Q: The target is a bacterial 3-hydroxyacyl-ACP dehydratase: MSLVNKQITDLVKNNLEYHDKTLCTKIKFDKSFVGFSGHFPDNPVLPGVIMIKVMTVMYELFKEKKYRLAQIKQAKFIEPILNDAIVNFFITINSENDNIILQGKILKSEKIVSKISLVLQEKLL

The starting antibody Fv, numbered sequentially along each chain, is: VH: QVQLQQSGAELVRPGASVTLSCKASGYGDYSYGIHWVKQTPVHGLEWIGTITLIIEDIAYNQKFKGKAILTAGKSSSTAYMELRSLTSEDSAVYYCTGQLTPLIYWGQGTLVTVSA VL: DVVMTQTPLSLPVSLGDQASISCRSSQSLYKRVLGSLLHWYLQKPGQSPNLLIYKASNRQSGVPDRFSGSGSGTDFTLKISRVEAEDLGVYFCSQSLYPPRTFGGGTKLEIK

Predicted starting complex, target first:
């Protein structure tokens, strides 16, 4: 749909891997990433909503289905993510009734820099 | 390169427990899961479970839930597997392995022999 | 659990022969974004298993180009174009898409 969503999809699928209920990918957000647009150019910081979108796209690509964000159970941003950082996204997948629970840990340089827990629901039709 | 060094062979009696260790070194990719695999002539290779050391995420093969308990050491460079209530069916070679998608790195194996 | 069926169980060869090993899964191992999550391992006598092929057709670093993997979905093949003495041992296929991760029963490649 949007240019941001298209760029995220392309970035995610380059390194998407799946192991034992865990999806992971590795992304470098360079200065050309449109998700930095509208931010002050001197200090581009990756918005938290982009991290949430990455997690959602990871799961949608894996399931080959569309989902809506029903809830953000946790969003902890411990350290900012700057342009040119190489970032590892790990999401552990659980389901509870019709809810999909994604527990994300986002790492830079072998340190957890964000923890995000999402509840997704499948978009029907 | 990652290397996986396993603890030495074990000779144990039925009903006892044993703890096997697997030390990862040469790291740079802590996202790396440690899997445990049992090998016997009768059943071949069987996946026991996985622990992802840095995030302490654990997944078990249901067949081994309760038999095997996976943990990580304080340094998060060592994975452990406790085998409980040993029987002769637990006699096997046990491997630790990694990575996430394929099992690239394999330890040398630990022979466990359960004998009266 | 996903059942992995290998054929043959034993494959006697002469050095220099072509060898072909089949692996069939009870469920499709294909995801469009991930490929086919089917992997091949060789266990040489007295050694740990070693990865040869990942995601059906990708050779692991250091694996000779005489090894090739093919297939998708449920049917997979490992081929060795010219068998060498160092290729002898037991070959296992494995799937990593559906927990628990499962292995085939093995194919022993041995000299006639």

A: All structures and outcomes here are computed predictions, with no experiment to confirm them.

Q: What does heavy L100Q do?

A: Heavy Leu100 rests against target His19. The variant scores about level with the start and is not kept. Glutamine makes the same contact, suggesting that leucine is not essential.

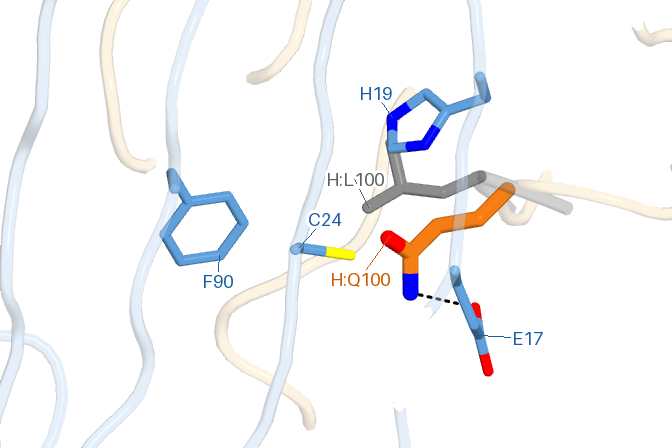
Heavy L100Q, with the old side chain gray, the new one orange, and target Glu17, His19, Cys24 and Phe90 blue. Only one of the repeated predictions is pictured each time, with dashes for its possible hydrogen bonds; the description keeps to bonds found in a majority of the models.

Q: And heavy A59L?

A: Heavy Ala59 only grazes target Asp20. The calculation shows no real preference, so alanine stays. Leucine presses against Asp20, but heavy Thr50 loses its hydrogen bond there, possibly cancelling the gain.

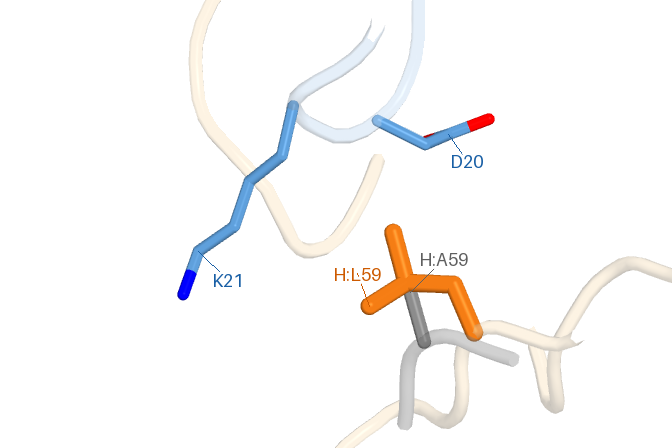
Heavy A59L beside target Asp20 and Lys21.

Q: What about light V33L?

A: Light Val33, in CDR-L1, nestles against target Lys13, Leu16 and Leu61. The mutation is strongly disfavored by the calculation and is dropped. No reliable pose emerges; perhaps the longer leucine does not fit.

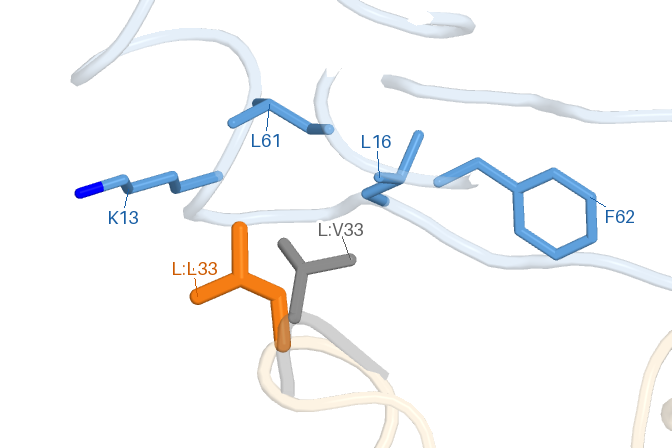
Light V33L with target Lys13, Leu16, Leu61 and Phe62.

Q: Suppose heavy L100F is paired with light V33N?

A: The original residues meet target His19 and that same patch, respectively. This variant scores far below the start and is discarded. Its pose is uncertain. Polar asparagine may suit the target's leucines poorly, but the phenylalanine could also be responsible.

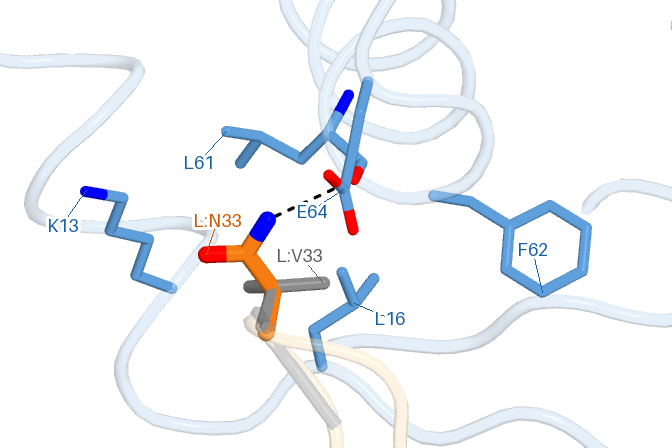
Light V33N with target Lys13, Leu16, Leu61, Phe62 and Glu64.

Q: How does heavy D57T fare?

A: Heavy Asp57, in CDR-H2, hydrogen-bonds to target Thr22. The modelled interface improves, and this becomes the working design. Threonine gives up that bond and only brushes target Thr92, so contacts do not explain the gain. A small neutral residue may sit more easily against these strands than a charge.

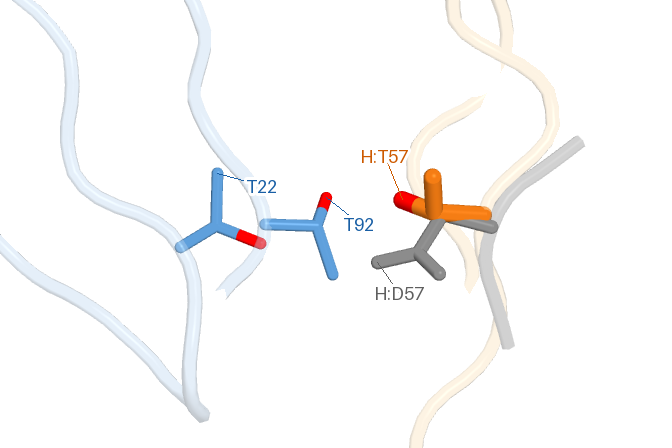
Heavy D57T near target Thr22 and Thr92.

Q: What of light L34M with light S96L?

A: Light Leu34 lies against target Leu16, Glu17, Tyr18 and Phe62, while light Ser96 skims Tyr18. The pair scores below the working design and is set aside. Both replacements keep those contacts and target His19 gains partners, but light Val33 loses target Leu16. Disturbed CDR-L1 packing is a possible cause, attributable to neither mutation alone.

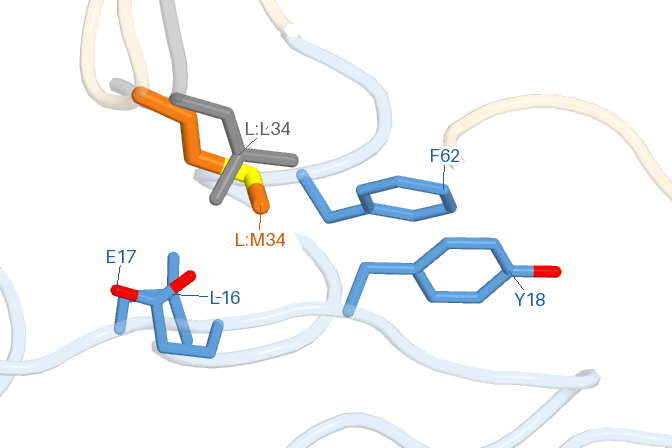
Light L34M with target Leu16, Glu17, Tyr18 and Phe62.

Q: And heavy T57I?

A: Heavy Thr57 just reaches target Thr92. The variant is less likely to bind, by the model, so threonine stays. Isoleucine grazes target Thr22, Phe90 and Thr92. Despite new packing elsewhere, heavy Ile54 leaves target Leu107, and heavy Thr101 loses a hydrogen bond to the target Tyr18 backbone. The extra bulk may shift the heavy loops.

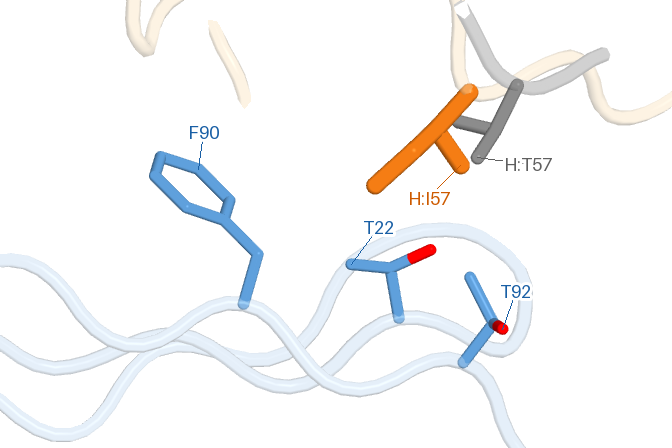
Heavy T57I near target Thr22, Phe90 and Thr92.

Q: What happens with heavy G28D and heavy Y30L together?

A: In CDR-H1, Gly28 skims target Glu110, while Tyr30 makes a backbone hydrogen bond to it and leans on target Lys26 and Asn88. The modelled interface is about as good as before, and neither mutation is kept. Both new residues merely brush Glu110, so the tyrosine's contacts seem dispensable.

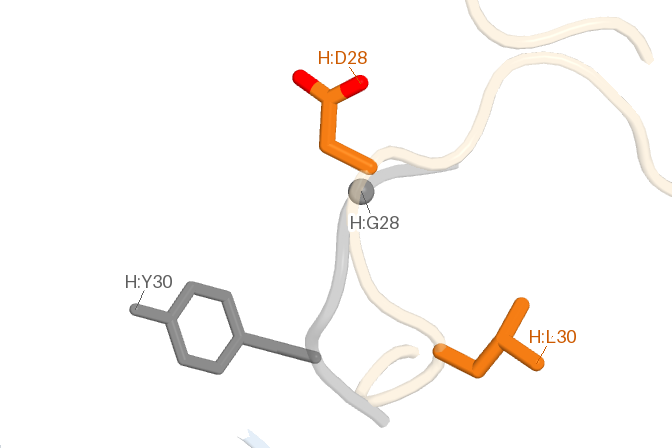
Heavy G28D and Y30L, with the old binder laid onto the new pose and no target residue near enough to draw.

Q: How about light Y98H?

A: Light Tyr98, in CDR-L3, has no consistent contact with the target. The calculation favors the mutation, which joins the working design. Histidine has no stable contact either, leaving the gain unexplained.

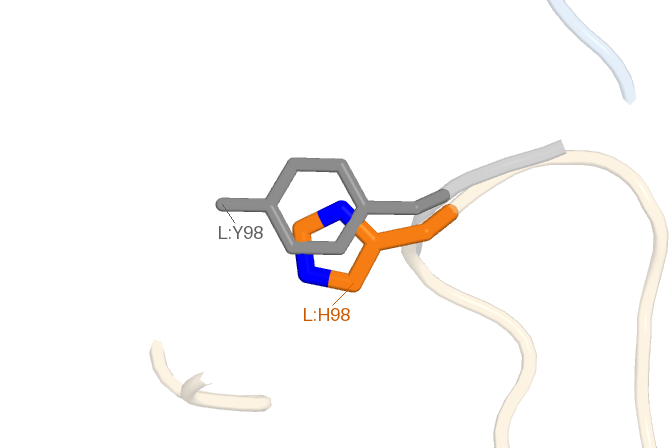
Light Y98H, with no target residue near enough to draw.

Q: What if heavy T57I comes with light K31R?

A: Heavy Thr57 grazes target Thr92, and light Lys31 hydrogen-bonds to the target Phe62 backbone. The modelled interface deteriorates, so both are dropped. Arginine keeps the bond but lies near target Lys63, a possible repulsion. Isoleucine makes only glancing contacts, heavy Ile54 again loses target Leu107, and light Leu34 loses target Tyr18. Since T57I is disfavored alone, arginine need not be at fault.

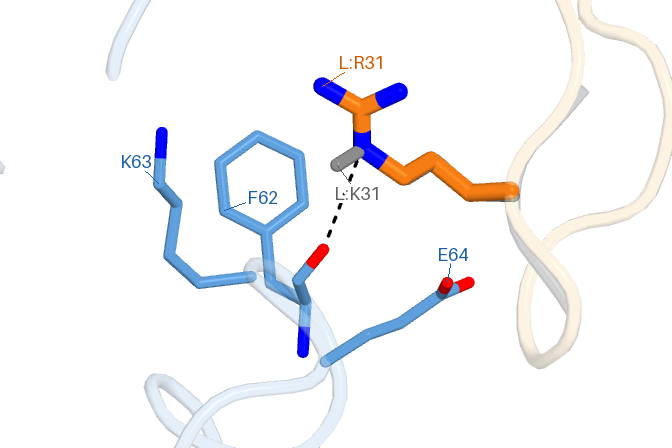
Light K31R beside target Phe62, Lys63 and Glu64.

Q: What does heavy D29F do?

A: Heavy Asp29 sits near target Glu110, another negative charge. The variant scores below the working design and is not kept. Phenylalanine hardly reaches Glu110, and heavy Ile55 loses its hold on target Lys105, whose hydrogen bond passes to the heavy Ile54 backbone. That rearrangement may outweigh any relief from repulsion.

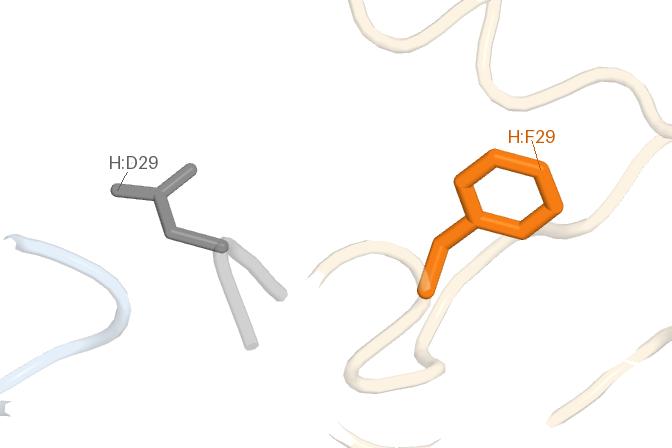
Heavy D29F, with the old binder overlaid on the new pose and no target residue within drawing range.

Q: And heavy D29L?

A: This replaces the same aspartate near target Glu110. The calculation is essentially indifferent, and aspartate stays. Leucine finds no lasting contact, suggesting that removing the charge buys little.

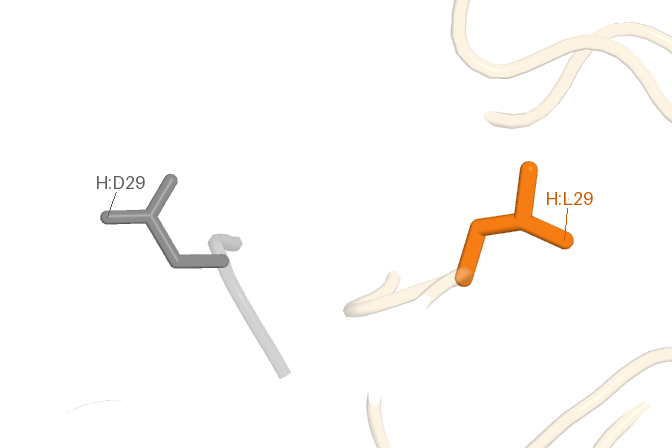
Heavy D29L, with the old binder superimposed on the new pose and no target residue close enough to show.

Q: What about reversing the charge with heavy D29K?

A: Again the aspartate's neighbor is target Glu110. The variant scores roughly the same, leaving the working design unchanged. Lysine grazes Glu110 without forming a salt bridge, and light Arg101 loses its bridge to target Asp20. Charge at this position appears to matter little.

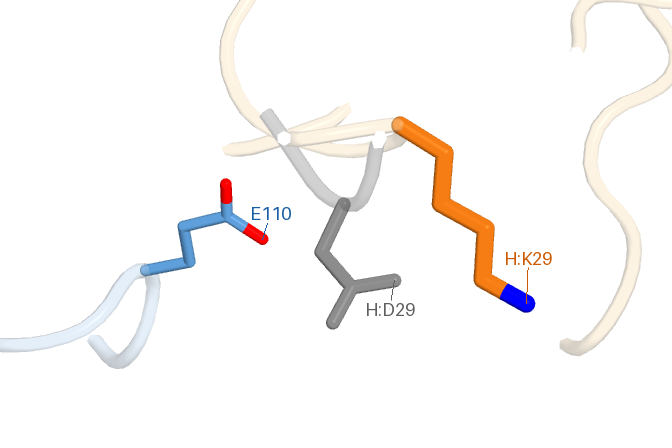
Heavy D29K near target Glu110.

Q: How does heavy T50F fare?

A: Heavy Thr50 sits against target Asp20. The mutation is disfavored by the calculation, so threonine remains. Phenylalanine contacts both target His19 and Asp20, but may crowd the carboxylate while offering no hydroxyl to bond with it.

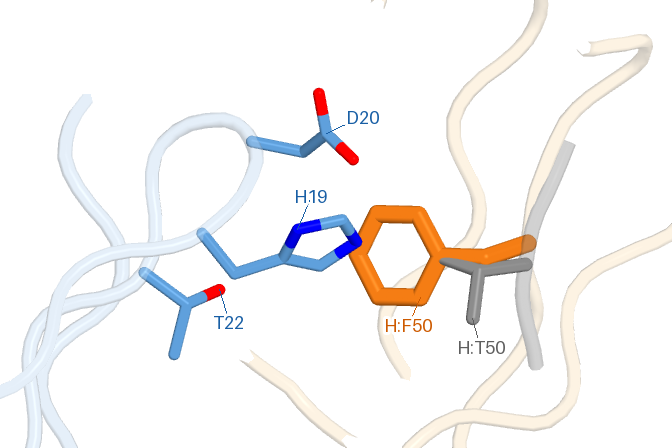
Heavy T50F with target His19, Asp20 and Thr22.

Q: And heavy Y30V with heavy T101K?

A: Heavy Tyr30 now rests on target Glu110 and hydrogen-bonds to its backbone. Heavy Thr101, in CDR-H3, hydrogen-bonds to target Glu17 and the Tyr18 backbone. The variant is more likely to bind, by the model, and becomes the working design. Neither new residue holds a steady contact, and heavy Leu100 leaves target His19. However, heavy Thr50 regains its hydrogen bond to target Asp20, light Arg101 settles against that aspartate, and light Leu37 meets target Tyr18. The benefit may be indirect, and neither mutation can be credited alone.

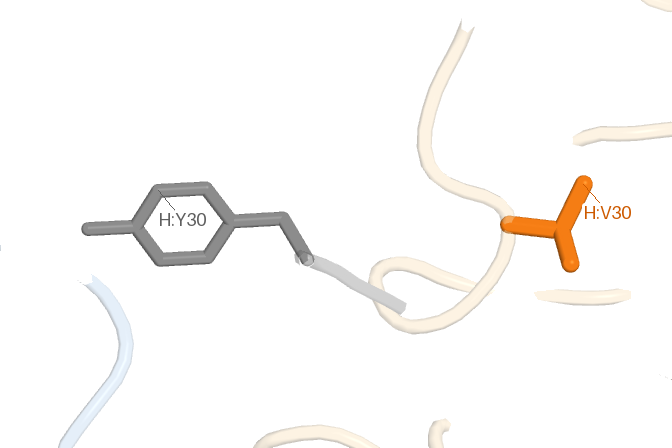
Heavy Y30V, with the old binder laid onto the new pose and no target residue near enough to draw.

Q: Which design is best overall?

A: It carries heavy Y30V, D57T and T101K plus light Y98H, and scores far above the start, with a confidently predicted interface: VH: QVQLQQSGAELVRPGASVTLSCKASGYGDVSYGIHWVKQTPVHGLEWIGTITLIIETIAYNQKFKGKAILTAGKSSSTAYMELRSLTSEDSAVYYCTGQLKPLIYWGQGTLVTVSA VL: DVVMTQTPLSLPVSLGDQASISCRSSQSLYKRVLGSLLHWYLQKPGQSPNLLIYKASNRQSGVPDRFSGSGSGTDFTLKISRVEAEDLGVYFCSQSLHPPRTFGGGTKLEIK

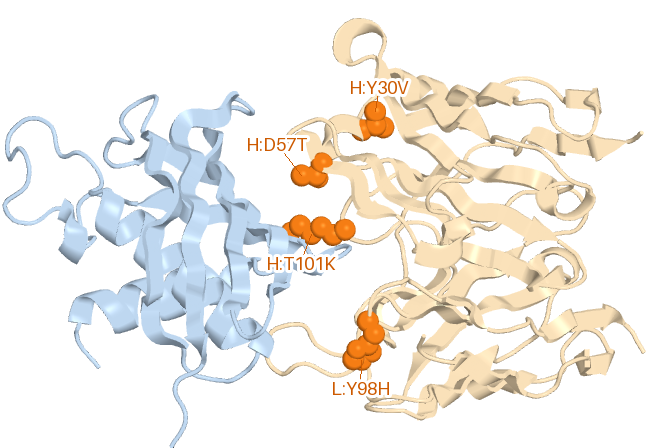
The final complex, with the target pale blue, the binder pale orange and the changed side chains as orange spheres.

Q: What does this target want from a binder?

A: The predictions favor hydrophobic CDR-L1 side chains: compact light Val33 on target Leu16 and Leu61, and light Leu34 on target Leu16 through Tyr18 and Phe62. Beside them, light Lys31 and Arg32 hydrogen-bond to target Phe62 and Glu64. The target's acids take polar partners, with Asp20 meeting heavy Thr50 and light Arg101, and Glu17 meeting light Lys55. Heavy Ile54 and Ile55 supply aliphatic packing over target Leu107, Phe90 and Lys105.

The calculation also prefers small, neutral threonine at heavy 57, histidine at light 98, and heavy Val30 with Lys101, although these touch the target little if at all. It argues against leucine at light 33 above all, and against isoleucine at heavy 57 and phenylalanine at heavy 29 or 50. Added bulk can create contacts here without improving predicted binding.